Mutational analysis of a minibinder against UPF0102 protein A3J66_02850

The target is UPF0102 protein A3J66_02850 from Candidatus Magasanikbacteria.

Target sequence: MEKQLVGKRGEQAAALFLQQKGYEVVGMNYFVRGGEIDIIAWDLSGGEQTLCFVEVKTRKHQDGSAERATNYLKLKRIFRAARFYCVRERIDTSVTPIRFEHVSVCGAEAGGRFEISHYIIPVD

Starting minibinder sequence: DRIVLSEREFDVLLEVYEIVKRAKSRSTLRREFRRLFRRNGGSSSREARDYFRRVFRVLLRRFQ

Co-folded model of the target and the binder:
């Protein structure tokens, strides 16, 4: 199975998961030079609208080894794309809350179960 | 916050996405979801069916 097709299925599932939680998806597969965001959405579930930049990771099965080093490089690309998006869409980050998030779509190879989970990425 | 789906339930979810993408009216959306649930309702867990209903209701509300 092509890597692109698997990732697209994961991103579609992630978008639906966010929508049912009260998010409004306003962009998918946003690309800039040196940056990429899988999903851009407004979290409308609370009283204050938060602009969320979401990374989607698709895996075939649970892996006990953490890939935190690769997450660092992906975070730099997400931050770059988020900055360009805010400038282009004229988002004033001094008054608009911004959040970075992760959706994991993980399934067992060959007929296993799929788990969709959602996390806020802490930014220190 | 998470949901666990069988492979078939995951395929149903992806079909929901495609239905929403191609639907041109609320009546078409309802018809396609009804057909999908009838075809897959007997093989889906209660948790998955409840999840699919939530997804459908949100998407239908926003279709207007």
């Amino acid at each position: 199975m092509e890597k692109q097709l698997v990732g697209k299925r994961g991103e579609q599932a992630a978008a639906l998961f966010l929508q049912q939680k009260g998010y409004e998806v306003v962009g998918m597969n946003y690309f800039v030079r040196g940056g990429e965001i899988d999903i851009i959405a407004w979290d409308l579930s609370g009283g204050e609208q938060t602009l969320c930049f979401v990374e989607v990771k698709t895996r075939k099965h649970q892996d006990g080894s953490a890939e935190r080093a690769t997450n660092y490089l992906k975070l730099k690309r997400i931050f770059r794309a988020a900055r360009f998006y805010c400038v282009r869409e004229r988002i004033d980050t001094s008054v608009t809350p911004i959040r970075f998030e992760h959706v994991s779509v993980c399934g067992a190879e060959a007929g296993g179960r799929f788990e969709i989970s959602h996390y806020i990425i802490p930014v220190d | 916050d998470r949901i666990v789906l069988s492979e078939r339930e995951f395929d149903v979810l992806l079909e929901v996405y495609e239905i929403v993408k191609r639907a041109k009216s609320r009546s078409t959306l309802r018809r396609e979801f009804r057909r999908l649930f009838r075809r897959n309702g007997g093989s889906s867990s209660r948790e998955a069916r409840d999840y699919f209903r939530r997804v459908f209701r949100v998407l239908l509300r926003r279709f207007q």

All structures and binding outcomes described here are computed, not measured experimentally.

1. The candidate D1L+E7F scores far below the starting design, which remains the current lead. In that design, binder Asp1 forms a salt bridge with target Lys21, rests against Phe17 and shares a backbone hydrogen bond with His118. Binder Glu7 hydrogen-bonds to the target backbone at Gly111 and Gly112 and lies against Phe114. Both mutations exchange an acid for a hydrophobic group, and leucine cannot make the salt bridge. The model finds no reliable placement for the candidate, and the two effects cannot be separated.

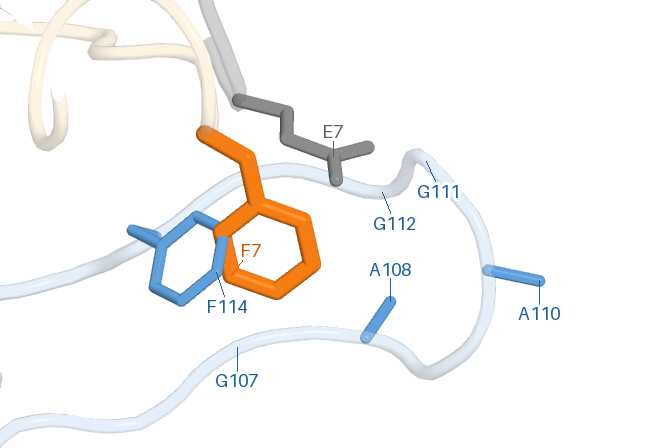
Binder mutation E7F, overlaid on the earlier design's pose, with the old side chain in gray, the new one in orange and target residues including Gly111, Gly112 and Phe114 in blue. In every panel, a dashed line is a polar contact in that particular model; the text counts only contacts that most of the models share.

2. E18I+V55T is predicted to diminish binding and is not kept. Glu18, in the binder's first helix, only grazes target Gln12, and isoleucine there has no lasting contact. Val55, in the binder's third helix, packs against target Gln20; threonine keeps that contact and adds Leu16. Elsewhere, binder Leu14 reaches target Ala13, and binder Arg62 hydrogen-bonds to the backbone of target Gly22. These gains do not explain the decline, though a hydroxyl beside hydrophobic Leu16 or an exposed isoleucine could be costly.

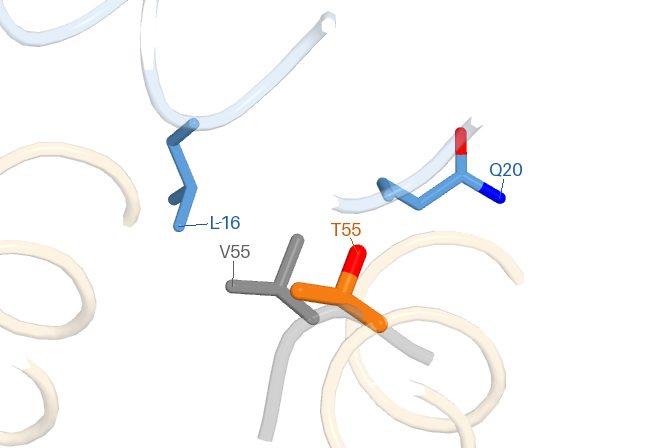
Binder mutation V55T with target Leu16 and Gln20.

3. With L13R, the design is far less likely to bind, by the model. Binder Leu13 sits in the first helix against Ala13 and Leu16 of a target helix, whereas the arginine candidate cannot be placed with confidence. Since this mutation stands alone, a reasonable inference is that the nonpolar patch cannot accommodate a long, charged side chain.

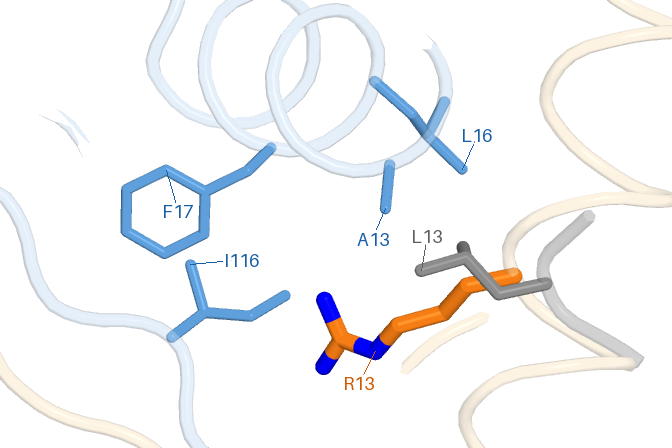
Binder mutation L13R with target Ala13, Leu16, Phe17 and Ile116.

4. E18R is predicted to boost binding, and this candidate becomes the current lead. Binder Glu18 has only a glancing contact with target Gln12, and Arg18 has no persistent partner on the target, so direct contacts do not account for the gain. Reversing the charge may improve the electrostatics within the binder or between the proteins. E18R is carried forward.

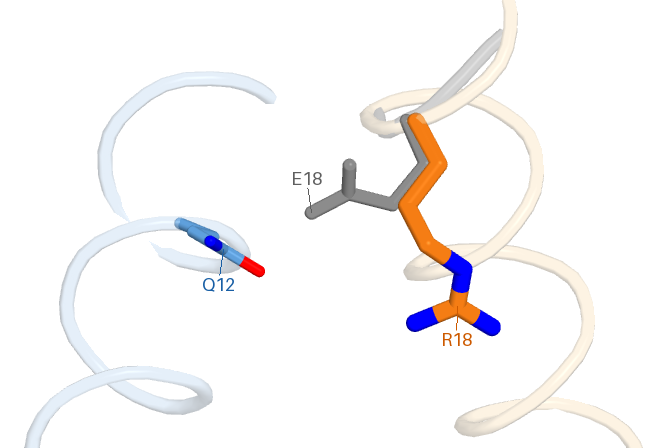
Binder mutation E18R with target Gln12.

5. R2T+E7H scores below the current lead. Arg2, on the binder's strand, packs against target Glu115 and forms a salt bridge with it. Threonine still touches Glu115 and gains a hydrogen bond to target Ser117, but gives up the charge pair. Binder His7, like the glutamate before it, hydrogen-bonds to the backbone of target Gly112 and contacts Phe114, and it also packs against Gly112. Binder Val4 loses its contact with target Glu115. The missing salt bridge is a plausible cause, although His7 may contribute.

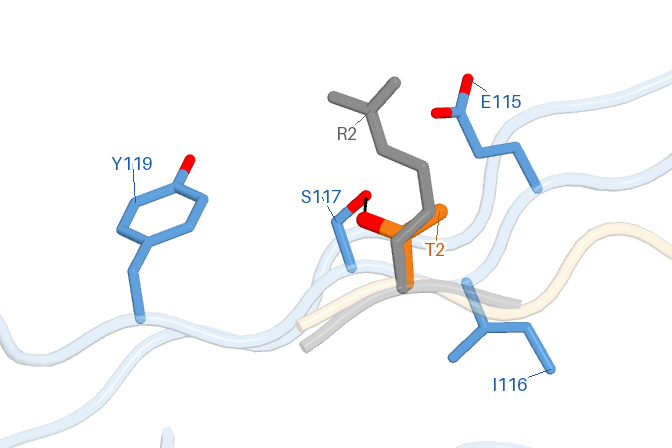
Binder mutation R2T with target Glu115, Ile116, Ser117 and Tyr119.

6. I3S+L13F is predicted to diminish binding sharply. Binder Ile3 packs against target Phe17 and Ile116 while its backbone pairs with that of Ile116, and binder Leu13 covers target Ala13 and Leu16. No dependable complex emerges after the mutations. Serine removes hydrophobic bulk from the strand, and phenylalanine may crowd the neighboring helical contact; either or both could be responsible.

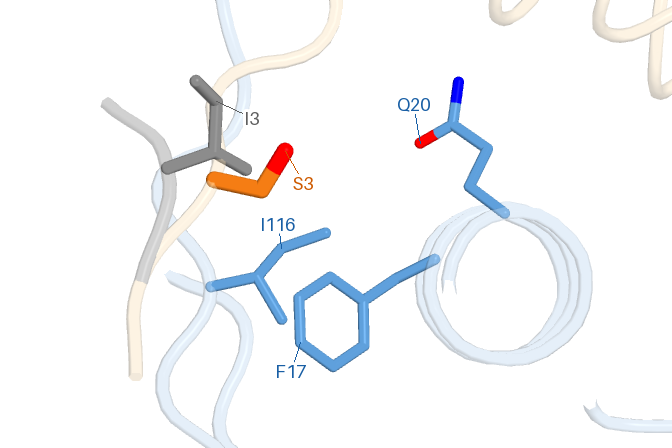
Binder mutation I3S with target Phe17, Gln20 and Ile116.

7. The model makes D1Y+E7A much less likely to bind than the current lead, and gives it no convincing bound position. Tyrosine cannot reproduce the salt bridge from binder Asp1 to target Lys21, and alanine lacks most of the side chain that binder Glu7 lays against target Phe114. As in the first candidate, both acids disappear together, which suggests that at least one matters without showing which.

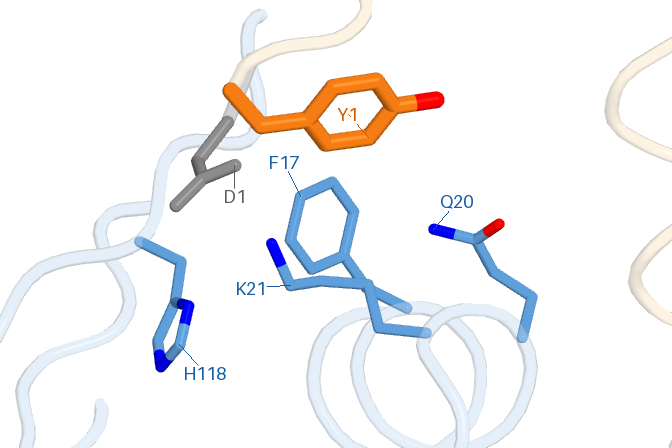
Binder mutation D1Y with target Phe17, Gln20, Lys21 and His118.

8. I3W+S6N scores far below the current lead. Binder Ile3 fits against target Phe17 and Ile116, whereas Ser6, further along the binder's strand, only brushes target Gly112, Arg113 and Phe114. The candidate's placement is too uncertain to assign new contacts. Tryptophan is hydrophobic but may be too large to fit while the strands stay paired, although a cost from Asn6 cannot be excluded.

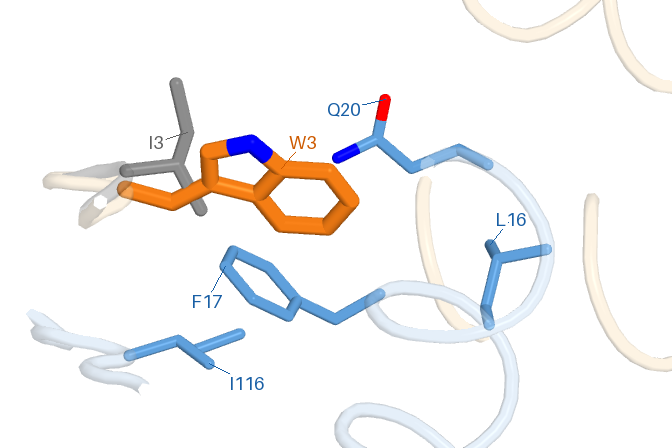
Binder mutation I3W with target Leu16, Phe17, Gln20 and Ile116.

9. S6N+V58I is predicted to diminish binding. Binder Asn6 remains as loosely associated with target Gly112, Arg113 and Phe114 as the serine it replaces. In the binder's third helix, exchanging Val58 for isoleucine shifts the packing from target Gln19 to Gln20. Neither observation clearly explains the loss. Because S6N appears here with a milder result, the tryptophan probably contributes to the larger drop in the preceding candidate.

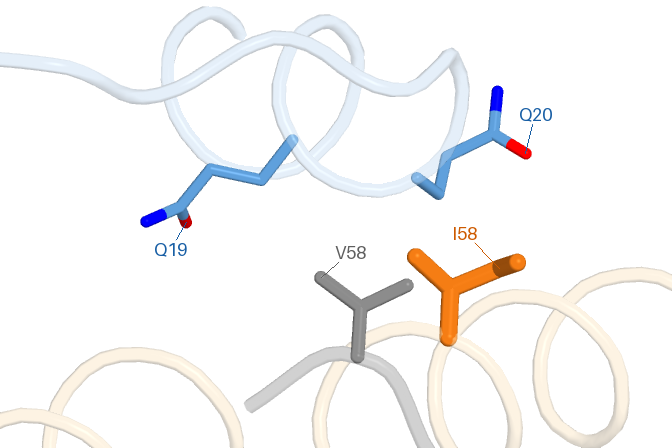
Binder mutation V58I with target Gln19 and Gln20.

10. E7S alone leaves the design less likely to bind, by the model. Binder Ser7 preserves the main-chain hydrogen bond to target Gly112 but loses the packing that Glu7 makes against target Phe114. Glutamate thus appears useful partly for its length, since its methylene groups can lie against an aromatic ring that serine fails to reach.

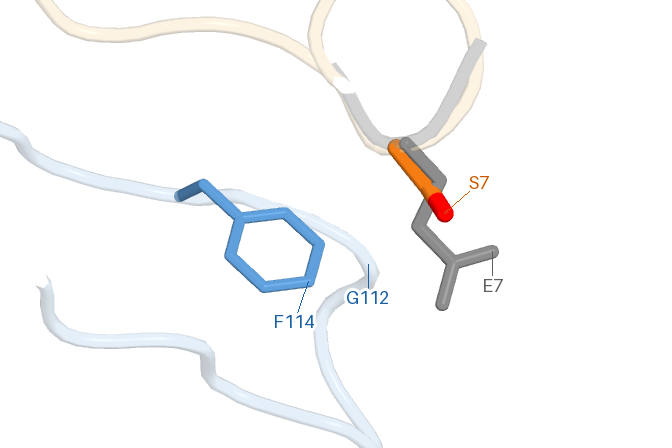
Binder mutation E7S with target Gly112 and Phe114.

11. F10W+R62K scores below the current lead. Binder Phe10 bridges the target's helix and strands, touching Arg9, Ala13, Val105 and Phe114; tryptophan keeps these partners and adds Ile116. Binder Arg62 hydrogen-bonds to the backbone of target Tyr23 and packs against Glu24, while lysine loses both and merely skims Gln19. The decline could reflect those lost interactions, strain from the larger ring, or both.

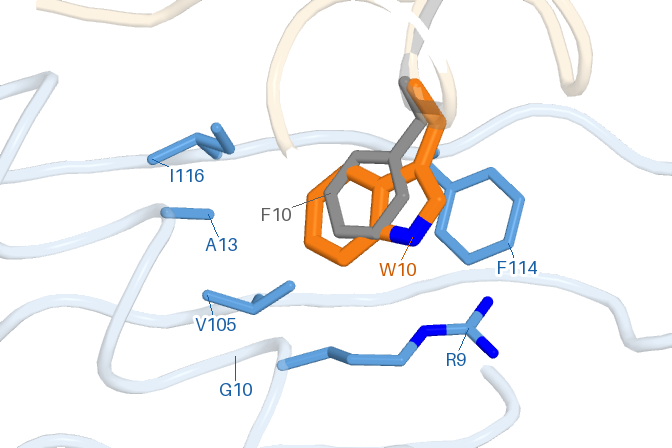
Binder mutation F10W with target Arg9, Ala13, Val105, Phe114 and Ile116.

12. L13A+V58I leaves predicted binding essentially unchanged, and the current lead stands. Binder Ala13 gives up leucine's packing against target Ala13 and Leu16, retaining only a faint contact with the latter. Binder Ile58 again shifts from target Gln19 to Gln20. Meanwhile, binder Leu14 reaches target Ala13, binder Tyr17 trades target Leu16 for Ala15, and binder Tyr51 hydrogen-bonds to the backbone of target Phe17. These adjustments may compensate for the smaller side chain.

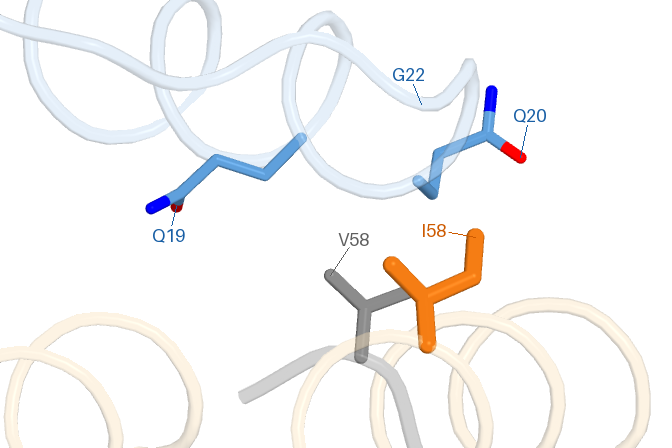
Binder mutation V58I with target Gln19, Gln20 and Gly22.

13. L13H+R62L scores about level with the current lead and is not adopted. Binder His13 keeps leucine's contacts with target Ala13 and Leu16 and adds Ile116. Binder Leu62 loses arginine's hold on target Tyr23 and Glu24 and scarcely reaches Gln19. Binder Leu14 and Tyr17 gain target Ala13 and Ala15, respectively, and binder Leu59 replaces Val58 against target Gln19. Histidine, being shorter and usually neutral, may fit where arginine does not, although the two mutations could also offset each other.

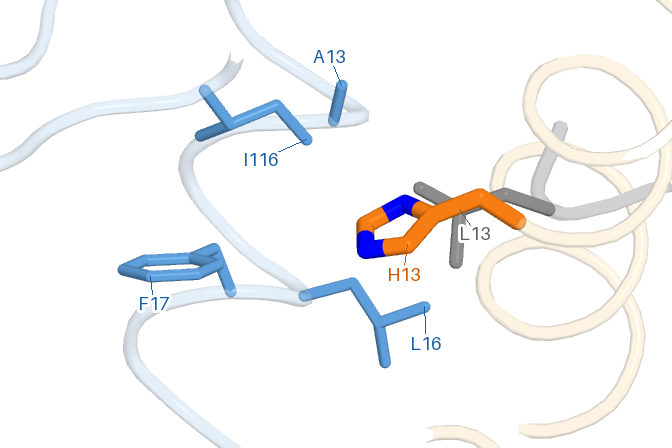
Binder mutation L13H with target Ala13, Leu16, Phe17 and Ile116.

14. L14M+Y17E is predicted to boost binding, and both mutations join E18R in the current lead. Binder Leu14 packs only against target Arg9, whereas methionine extends across Arg9, Gln12 and Ala13. Binder Glu17 keeps the contacts that tyrosine makes with target Gln12 and Leu16. Flexible, unbranched methionine may follow the target helix more closely, and glutamate may suit the positive charge near target Arg9, but neither mutation is tested alone.

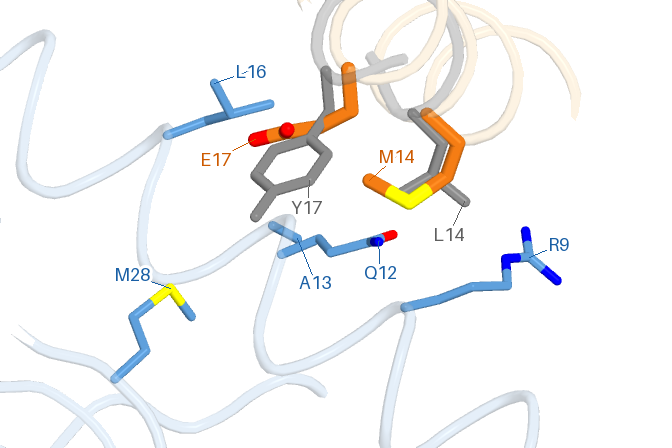
Binder mutations L14M+Y17E with target Arg9, Gln12, Ala13 and Leu16.

15. L5D makes the design far less likely to bind, by the model. Binder Leu5 pairs with target Phe114 through a backbone hydrogen bond, and with aspartate no trustworthy bound arrangement is found. That bond does not require a leucine side chain, so the effect is probably indirect. Aspartate is a poor strand former, and its charge may disturb the binder's own hydrophobic packing.

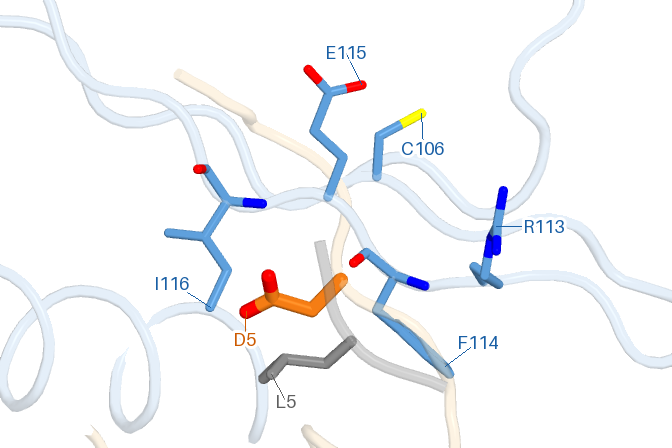
Binder mutation L5D, overlaid on the earlier design's pose, with target Arg113, Phe114, Glu115 and Ile116.

16. For I3F+F10R, predicted binding is greatly diminished, and the complex cannot be modelled reliably. Two hydrophobic contacts change at once: binder Ile3 against target Phe17 and Ile116, and binder Phe10 against target Arg9, Ala13, Val105 and Phe114. Arginine would bring a positive charge into a largely nonpolar site beside target Arg9, while phenylalanine might crowd the paired strands. Their individual contributions remain unresolved.

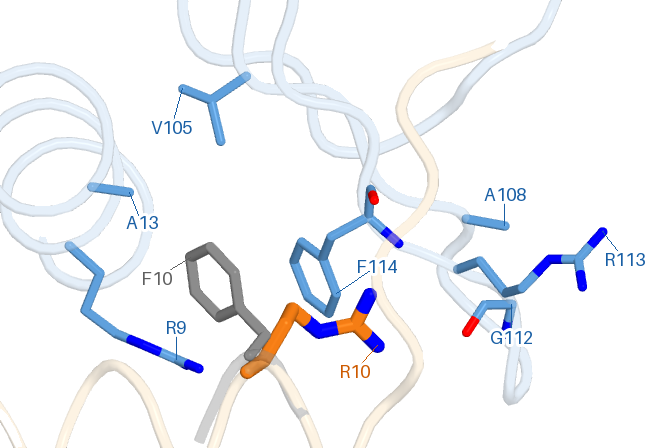
Binder mutation F10R, overlaid on the earlier design's pose, with target Arg9, Ala13, Val105 and Phe114.

17. Y51F+L59V scores above the current lead and replaces it. Both positions lie in the binder's third helix. Phe51 retains tyrosine's packing against target Phe17 and Gln20 without the hydroxyl, while Val59 largely withdraws from leucine's contact with target Leu16. Binder Arg62 leaves target Tyr23 and Glu24 to hydrogen-bond with Gln19, and binder Val4 loses target Glu115. A less polar ring beside target Phe17 or a resettling of the helix could underlie the gain, which belongs to the pair.

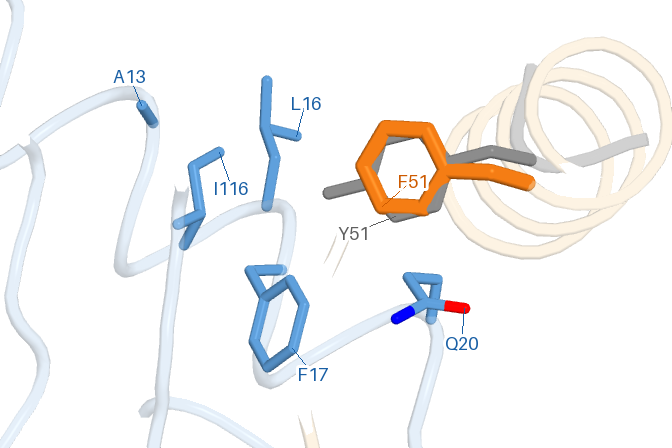
Binder mutation Y51F with target Leu16, Phe17, Gln20 and Ile116.

The best design overall carries L14M+Y17E+E18R+Y51F+L59V. It scores far above the starting design, and its interface is predicted with confidence.

Final sequence: DRIVLSEREFDVLMEVERIVKRAKSRSTLRREFRRLFRRNGGSSSREARDFFRRVFRVVLRRFQ

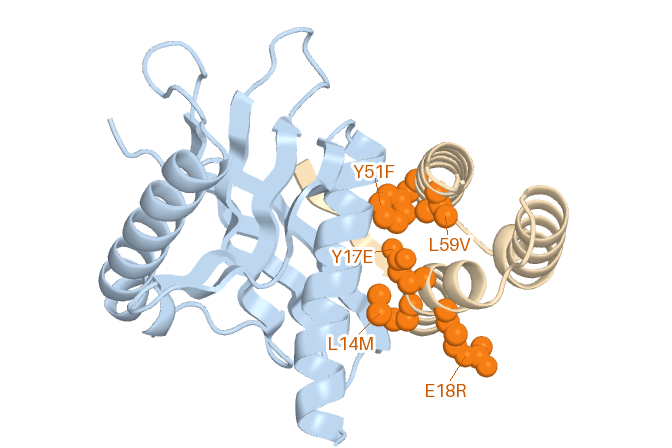
The whole final complex, with the target in pale blue, the binder in pale orange and the side chains that differ from the start as orange spheres.

The predictions favor a binder whose strand pairs with the target's, using backbone hydrogen bonds from binder positions 1, 3 and 5 to target His118, Ile116 and Phe114, continued by position 7 to Gly112. The favored side chains are medium-sized and hydrophobic at binder positions 3 and 5, and long enough at position 7, as glutamate is, to reach target Phe114. Complementary charges accompany this pairing, with binder Asp1, Arg2 and Asp11 meeting target Lys21, Glu115 and Arg9, respectively, although Asp11 is never varied.

Against the target helix, the model favors binder Phe10 in the site formed by target Arg9, Ala13, Val105 and Phe114, and an uncharged residue at binder position 13 near target Leu16. Binder Met14 with Glu17, beside target Gln12, is favored as a pair, as is binder Phe51, against target Phe17 and Gln20, with the smaller Val59. Binder Arg54 and Arg62 supply hydrogen bonds to target Gln20 and Gln19, and arginine is preferred at binder position 18 despite lacking a steady contact.

The clearest changes to avoid in the binder, according to the predictions, are aspartate at position 5 and arginine at position 13, followed by serine at position 7. Candidates that replace Arg2, Ile3 or Phe10, or remove Asp1 and Glu7 together, also score below their leads, though that evidence comes only from paired mutations. Additional contacts alone do not ensure better predicted binding; the model appears to favor side chains whose size and polarity match the surface they face.